User: The target is a bacterial Crp/Fnr family transcriptional regulator: MSGRTKLWYLKNLDIFSHLREEEYQMLDQHSSMRAIKRGDILYLYGSSDKKLYMLKTGAVKITKLTPGGRELIIDIIKGGSLFGEMAAIEDRERDEAAVVVEDGLLCELSRPDFERMQKMVPGLSIRVTKMIGFRRWKLENKLIDLLYGSVEQRLAKTILNLLDDFAVPHAEGYLLKVKLTHQDFADLIASTRETVTATMSKLKNDGLLEVEGRYLIVRSLERLRKLGEIG
The starting nanobody is: EVQLVESGGGLVQPGGSLRLSCVGSGRIISNNIMGWYRQAPGQEPEFLARIFIFGNTRYADSVKGRFTISRDLAKSTVYLQMDYLKPEDTAVYYCNALTRNGLDLAWGQGTQVTVSS

A model of the two together, with the target as the first chain:
């Protein structure tokens, strides 16, 4: 019944979709899997931790601190994704934090073991490079959105972006299957919790959003897309 | 087997319009990030447009305002509407699918667009 193993989860990561069976077995032997719970801190600012993380299920937020001490969420990592990759590239302390926002399963891989996998598996380094490049490209677009978008536009676009990773079909549209607080949305779009709350109320009154439990429901993708056009 | 097939290319006069189509096998269009690229002879490939799984779009500055990416999920098809075509738009046009993490999943074989007076 619960026939899902660490090996099964490794085979279902797109970064590793090209491995031979022998290579999956080696990755399985050199990685460790554990349960994670909402609120767990995987690493903090200033950590010398050099592990790479493979999120099997759940969700993790990646944050940076502003000079004034406020948090900015630069990414929400979904299941099926690798993160912590900057530790594999740089020798300095981490300048971001990773905090669990949805319970799940996590695999850890040391930097030496990851480097060994890169040498043994043709094309793995290229795939990692492309993944990092794509993340950089998304951050560049977020910068433009922050500079030129209103809070309402930025919130709409952020919800649409999150749907790419966390959408589940729902009778009234699409459910955003990640529990984010109004403070989390504020940190995602560089606004205040109070402004996000007011903006959310407006979008609900306009019929674009609804709330079920602790999840958002997007009732009209087309209307939300139009609202999120920036520039 | 995952396949993308482009069509709709051809010869057009400057200022004209064309719509390219890209038909995808299975659920490739609905499950992935879709994009268009072009390559002129002797040049590097150029990104043009991208549509994310839930409808966000992005465009290269060179084509913003003239090109529009869209899709019809029922037909498993992604489109590139190209307006106000210029001779500089002459190239082979490719559609592409990326995973949610930005990894190449599939490329089409390309369709030629020629803009000449």
């Amino acid at each position: 019944m619960s026939g899902r193993t660490k090996l099964w989860y490794l085979k279902n990561l797109d970064i590793f979709s090209h491995l031979r069976e022998e290579e999956y077995q080696m990755l399985d032997q050199h990685s460790s899997m554990r349960a994670i719970k909402r609120g767990d801190i995987l690493y903090l600012y200033g950590s010398s931790d050099k592990k790479l993380y493979m999120l099997k299920t759940g969700a993790v937020k990646i944050t940076k601190l502003t000079p004034g001490g406020r948090e900015l969420i630069i990414d929400i990592i979904k299941g099926g994704s690798l993160f912590g990759e900057m530790a594999a590239i740089e020798d300095r302390e981490r300048d971001e934090a990773a905090v669990v926002v949805e319970d799940g399963l996590l695999c850890e891989l040391s930097r030496p073991d990851f480097e060994r996998m890169q040498k043994m598996v043709p094309g793995l380094s290229i795939r990692v490079t492309k993944m990092i490049g794509f993340r950089r490209w998304k951050l560049e677009n977020k910068l433009i959105d922050l500079l030129y978008g209103s809070v309402e536009q930025r919130l709409a676009k952020t919800i649409l972006n999150l749907l790419d990773d966390f959408a589940v079909p729902h009778a009234e549209g699409y459910l955003l299957k990640v529990k984010l607080t109004h403070q989390d949305f504020a940190d995602l779009i560089a606004s205040t919790r109070e402004t996000v709350t007011a903006t959310m109320s407006k979008l609900k009154n306009d019929g674009l959003l609804e709330v079920e439990g602790r999840y958002l429901i997007v009732r009209s993708l087309e209307r939300l897309r139009k609202l999120g056009e920036i520039g | 087997e995952v396949q993308l097939v482009e069509s709709g290319g051809g010869l057009v006069q400057p200022g004209g319009s064309l719509r390219l189509s890209c038909v995808g096998s299975g659920r490739i269009i609905s499950n992935n990030i879709m994009g268009w690229y072009r390559q002129a002879p002797g040049q590097e490939p150029e990104f043009l447009a991208r549509i994310f799984i839930f409808g966000n779009t992005r465009y290269a500055d060179s084509v913003k305002g003239r090109f529009t990416i869209s899709r019809d999920l029922a037909k498993s098809t992604v489109y590139l509407q190209m307006d106000y075509l210029k001779p500089e738009d002459t190239a082979v046009y490719y559609c592409n699918a990326l995973t949610r993490n930005g990894l190449d999943l599939a490329w089409g074989q390309g369709t030629q667009v020629t803009v000449s007076s």
How does it sit on the target?

Expert: Every structure here is predicted, and each verdict on binding comes from scoring a modelled interface, not from measurement. Numbering runs sequentially along each chain, without an antibody scheme.

The nanobody's CDR2 lies against target helices, with F52 touching F134, W137 and D164, and F54 nestling among L163, D164, A167, Y174 and L221. Its CDR3 reaches the target's loop residues D14 and I15, strand residues K78 and S81, and the helix bearing R127 and M131. This design is the initial parent sequence.

User: What happens with F52Y, N56Y and R100Y together?

Expert: This candidate badly underperforms in silico and cannot be placed reliably. In the parent sequence, F52 meets the target's aromatic pair F134 and W137, N56 hydrogen-bonds to target N161, and R100 to the backbone of target D164. Tyrosines may crowd these sites or miss the bonds, but the three effects cannot be separated.

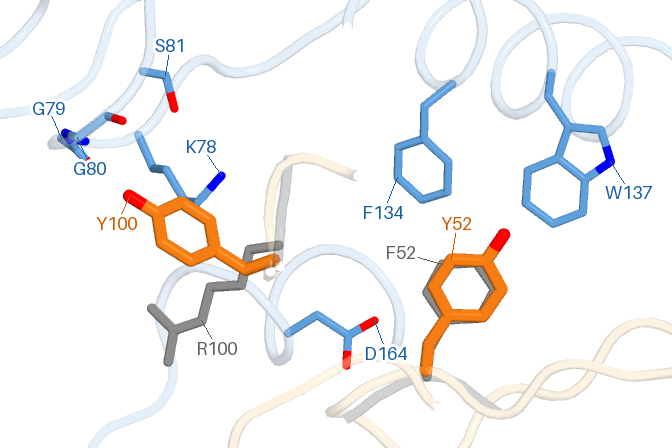
R100Y and F52Y are overlaid on the parent pose near target K78, F134, W137 and D164, with old side chains gray, new ones orange and target residues blue. Throughout, dashed lines are the polar contacts of just the one model drawn; the text counts only contacts that most of the models share.

User: And F54I, R100N and L103E?

Expert: Predicted binding is sharply reduced, with no dependable pose. Isoleucine offers less surface than the F54 ring, and asparagine has less reach than R100. Glutamate brings negative charge where L103 touches the target's greasy I15 and M131 and acidic D14. Any of these could contribute.

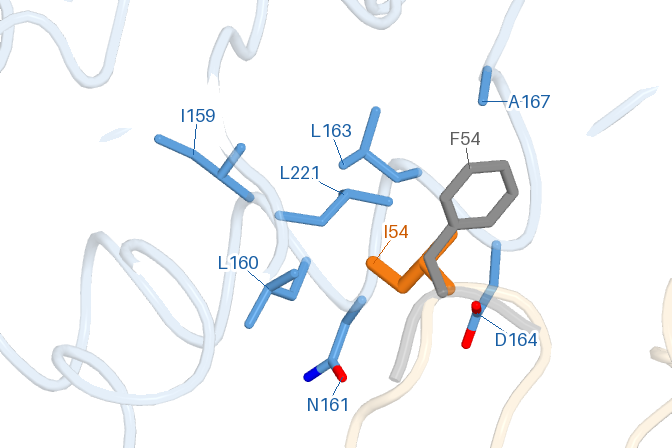
F54I is overlaid on the parent pose beside target L163, D164, A167 and L221.

User: What about G102R alone?

Expert: It is predicted to be strongly deleterious, and the placement becomes uncertain. G102 in CDR3 only grazes the target's K130 and F134, so lost contacts explain little. The loop may need glycine's small size or backbone freedom, and arginine also adds positive charge near a lysine.

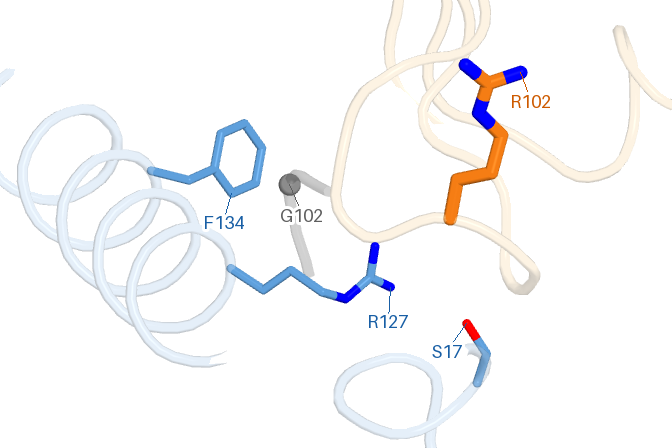
G102R is overlaid on the parent pose near target S17, R127 and F134.

User: How does its neighbour fare with N101W?

Expert: The candidate is far inferior by the score, without a trustworthy pose. N101 hydrogen-bonds to the target's D14, K78 and S81. A bulky indole probably cannot fit this polar site or reproduce those bonds.

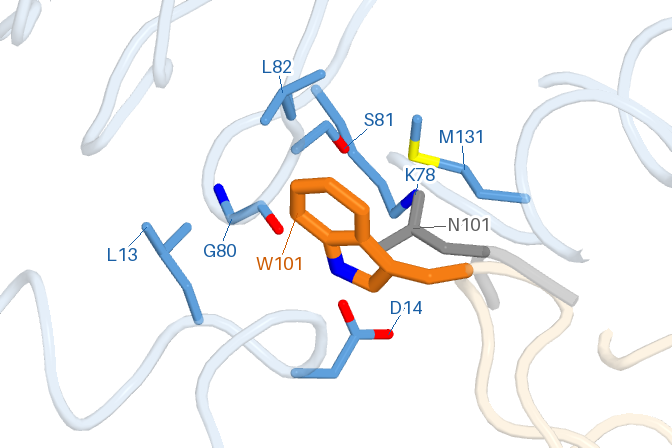
N101W is overlaid on the parent pose among target D14, K78, S81 and M131.

User: What do I53R, G55E and R100Y do?

Expert: They are predicted to be very deleterious together, leaving the complex unresolved. Binder I53 and G55 use their backbones to hydrogen-bond to target D164 and R225. New charges that look complementary could still distort this CDR2 turn, while R100Y again removes the arginine that reaches D164. No single cause stands out.

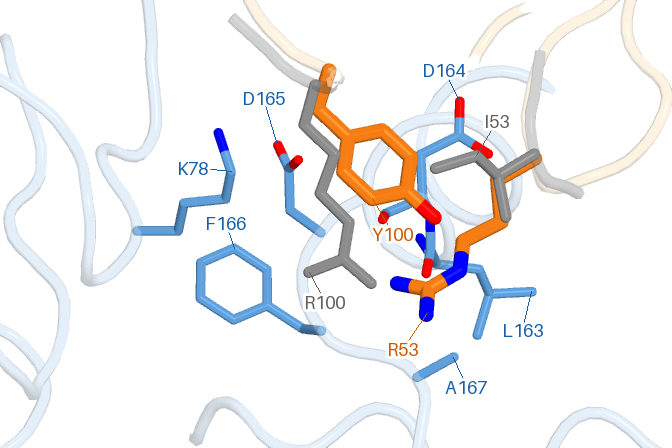
R100Y and I53R are overlaid on the parent pose near target K78, D164 and D165.

User: How about N56D, R58G and N101G?

Expert: Predicted binding is greatly reduced, and no reliable arrangement emerges. The glycines remove the side chains of R58, which lies against target W137 and N141, and N101, with its hydrogen bonds. N56D puts a charge beside the target's hydrophobic L160. The losses may add up.

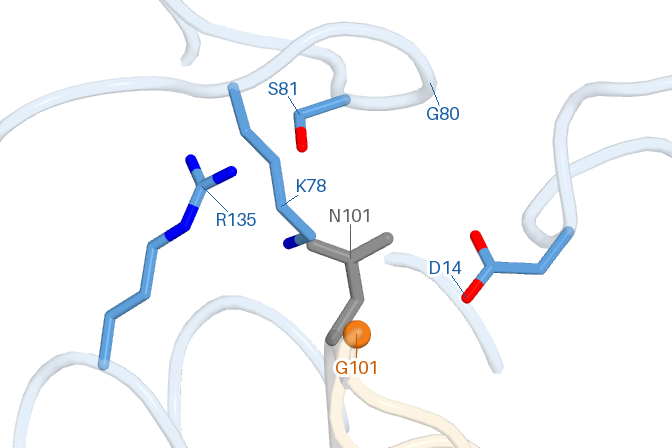
N101G is overlaid on the parent pose near target D14, K78 and S81.

User: And F52K by itself?

Expert: It underperforms in silico by a wide margin, with no credible pose. Lysine might seem a partner for target D164, but it gives up the ring that meets F134 and W137. This lone substitution suggests that nonpolar contact matters more here than a possible salt bridge.

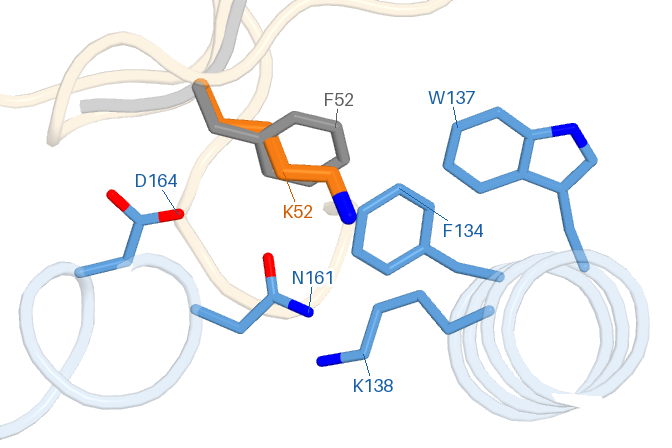
F52K is overlaid on the parent pose beside target F134, W137 and D164.

User: What comes of F52M, F54W and D104P?

Expert: The result is much inferior by the score and cannot be positioned with confidence. Methionine loses the flat F52 ring, and tryptophan may overfill the F54 site. Proline removes the salt bridge from binder D104 to target K130 and constrains CDR3. Their individual costs are unknown.

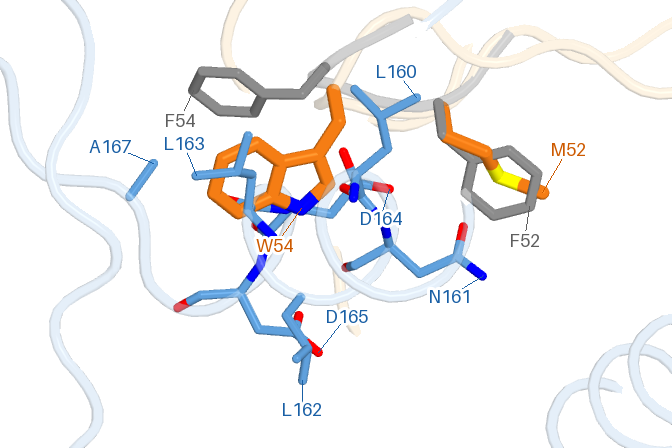
F54W and F52M are overlaid on the parent pose near target L160, L163, D164 and A167.

User: What does R50M do?

Expert: It is predicted to be about neutral. Binder R50 touches target F134 and W137, whereas methionine keeps only W137. Elsewhere, binder R100 gains a salt bridge to D165, while binder R58 loses its bridge to D145 and L98 loses contact with F134. These shifts may offset each other, and the charge at position 50 appears dispensable.

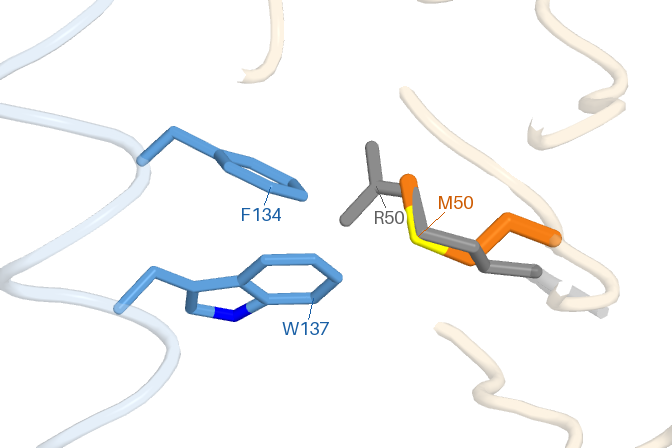
R50M is shown beside target F134 and W137.

User: And L98I, T99R and L103A in CDR3?

Expert: This combination heavily underperforms in silico, with an uncertain placement. L98I reshapes a contact with target F134, and T99R replaces a small hydrogen-bonding partner of target D14. Alanine cannot span the patch from I15 to M131 as L103 does, a plausible but unisolated cost.

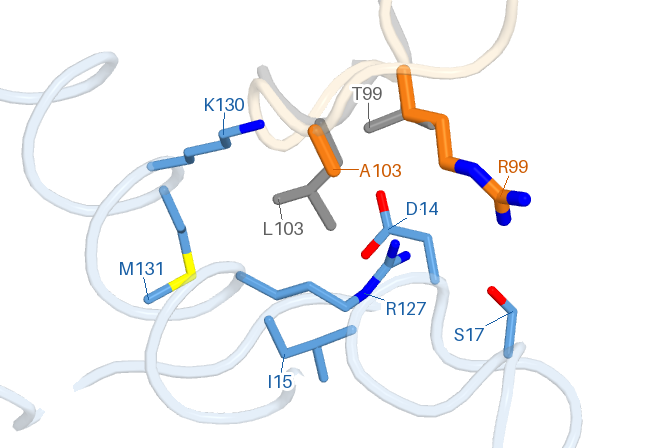
L103A and T99R are overlaid on the parent pose near target D14, I15, R127 and M131.

User: What about R58H?

Expert: Predicted binding is improved, and this candidate becomes the parent sequence. Histidine keeps the contacts with target W137 and N141. It gives up arginine's hydrogen bond to N141 and salt bridge to D145, but also ends a like-charge encounter with target K157. Relief of that repulsion, with a ring against W137, may outweigh the losses.

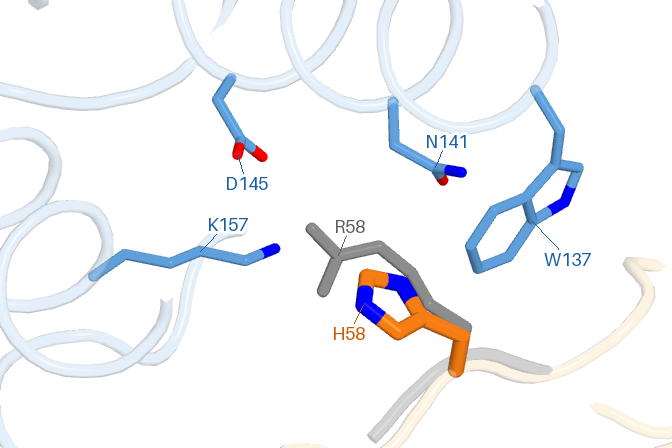
R58H is shown with target W137, N141, D145 and K157.

User: What do I53P, H58Y and N101D add to that?

Expert: The candidate outperforms the parent sequence in silico, so all three substitutions carry forward. P53 rests against target D164 in place of a backbone hydrogen bond. Y58 keeps W137 and N141 and extends to K157. D101 retains the bond to target S81 and forms a salt bridge with K78, though it now has a like charge in D14 where asparagine had a hydrogen bond. Binder T99 also loses its bond to D14, while R100 gains contact with D164. The broader ring and new charge pair may help, but neither is tested alone.

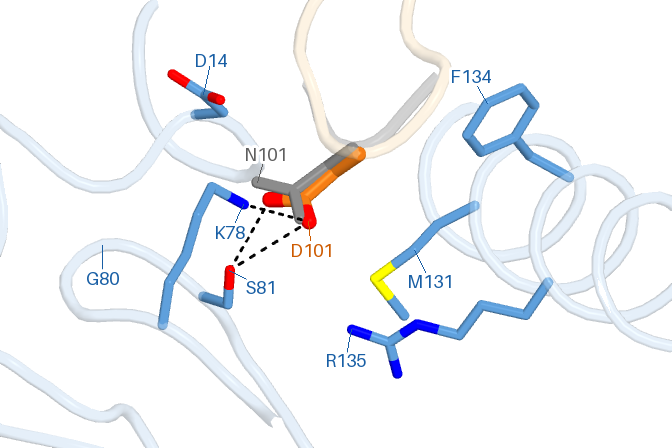
N101D is shown with target D14, K78, S81 and R135.

User: How do P53I, F54H and G55L compare?

Expert: They are predicted to be strongly deleterious. I53 restores its backbone bond to target D164. H54 adds hydrogen bonds to D164 and the L163 backbone but loses Y174, and L55 touches L221 where glycine just brushed R225. Binder R50 loses contact with F134, and R100 no longer lies against D164. Isoleucine served in earlier parents, so the polar ring or the loss of glycine is the likelier cost.

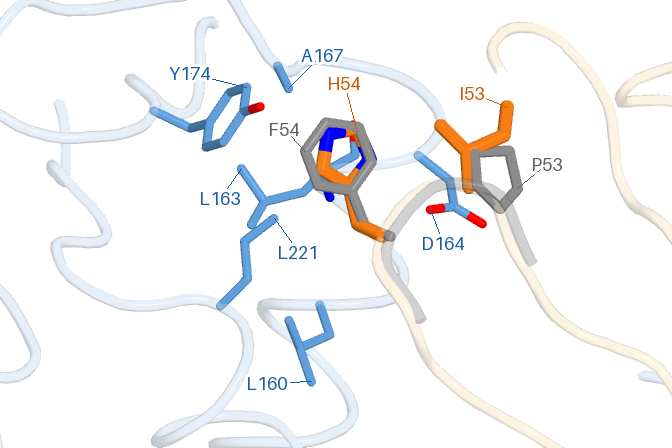
F54H and P53I are shown near target L163, D164, Y174 and L221.

User: And N56W, G102M and L103T?

Expert: Predicted binding is drastically reduced, with no convincing pose. Tryptophan replaces the small amide that bonds to target N161, methionine adds bulk at G102, and threonine shortens L103's hydrophobic reach. Crowding at 102 would agree with G102R, though all three may matter.

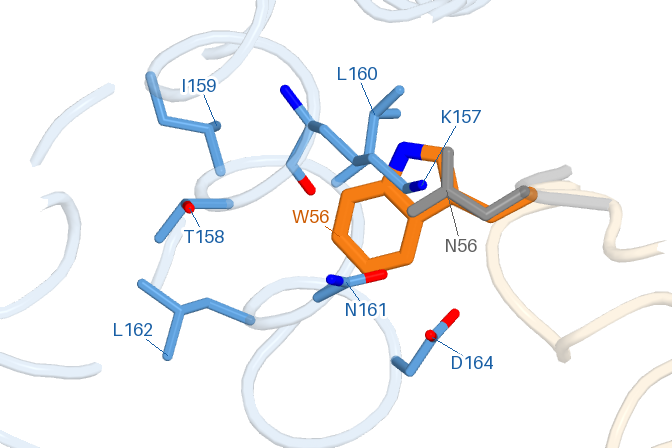
N56W is overlaid on the parent pose near target K157, L160, N161 and D164.

User: What about F54M, G55Y and T99R?

Expert: This candidate is far inferior by the score. M54 keeps most of phenylalanine's contacts but loses target A167, and Y55 only skims R225, as glycine did. R99 gains a salt bridge to target D14, binder N56 gains a bond to D164, and binder D101 loses its bond to S81. These modest changes do not readily explain so large a drop.

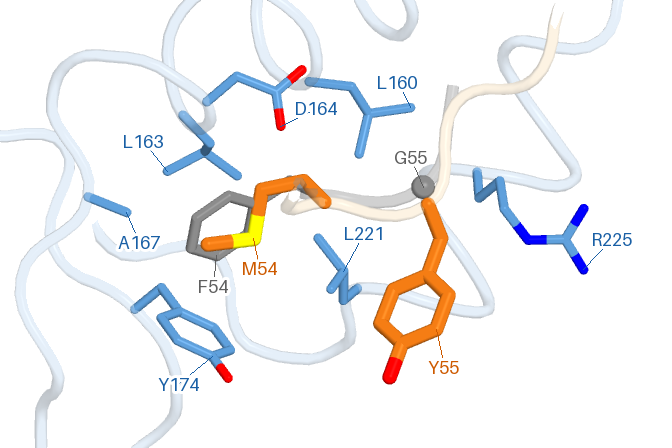
F54M and G55Y are shown near target L163, A167, L221 and R225.

User: Which design comes out best overall?

Expert: The one with I53P, R58Y and N101D relative to the start: EVQLVESGGGLVQPGGSLRLSCVGSGRIISNNIMGWYRQAPGQEPEFLARIFPFGNTYYADSVKGRFTISRDLAKSTVYLQMDYLKPEDTAVYYCNALTRDGLDLAWGQGTQVTVSS
It far outperforms the starting design in silico, although its predicted interface is only moderately confident.

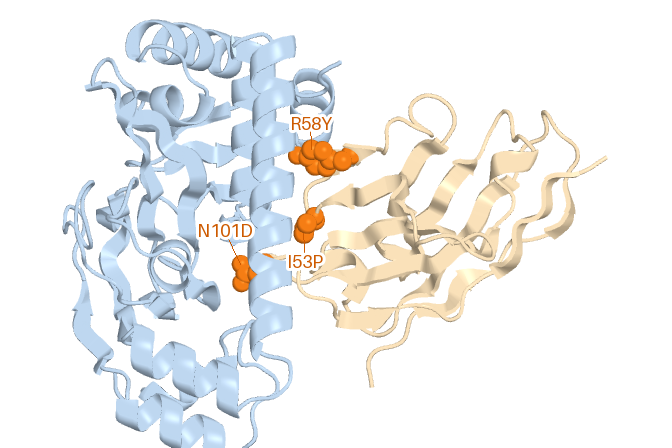
The whole final complex shows the target in pale blue, the binder in pale orange and side chains that differ from the start as orange spheres.

User: What does this target want from a binder?

Expert: The predictions favor phenylalanine at binder position 52 against target F134 and W137, and an uncharged ring at 58 beside W137 and K157. They favor a small polar or acidic residue at 101 facing K78 and S81, and glycine at 102. Proline fits at 53, and 50 tolerates methionine.

They also favor keeping binder F54 in its largely hydrophobic site, G55 in the turn, N56 by target N161, R100 by D164 and D165, L103 over I15 and M131, and D104 by K130. That evidence is weaker, since those positions change only in combinations.

Avoid lysine at 52 and bulk at 101 or 102, and be wary of trading hydrophobic fit for extra hydrogen bonds or salt bridges, which do not by themselves ensure better predicted binding.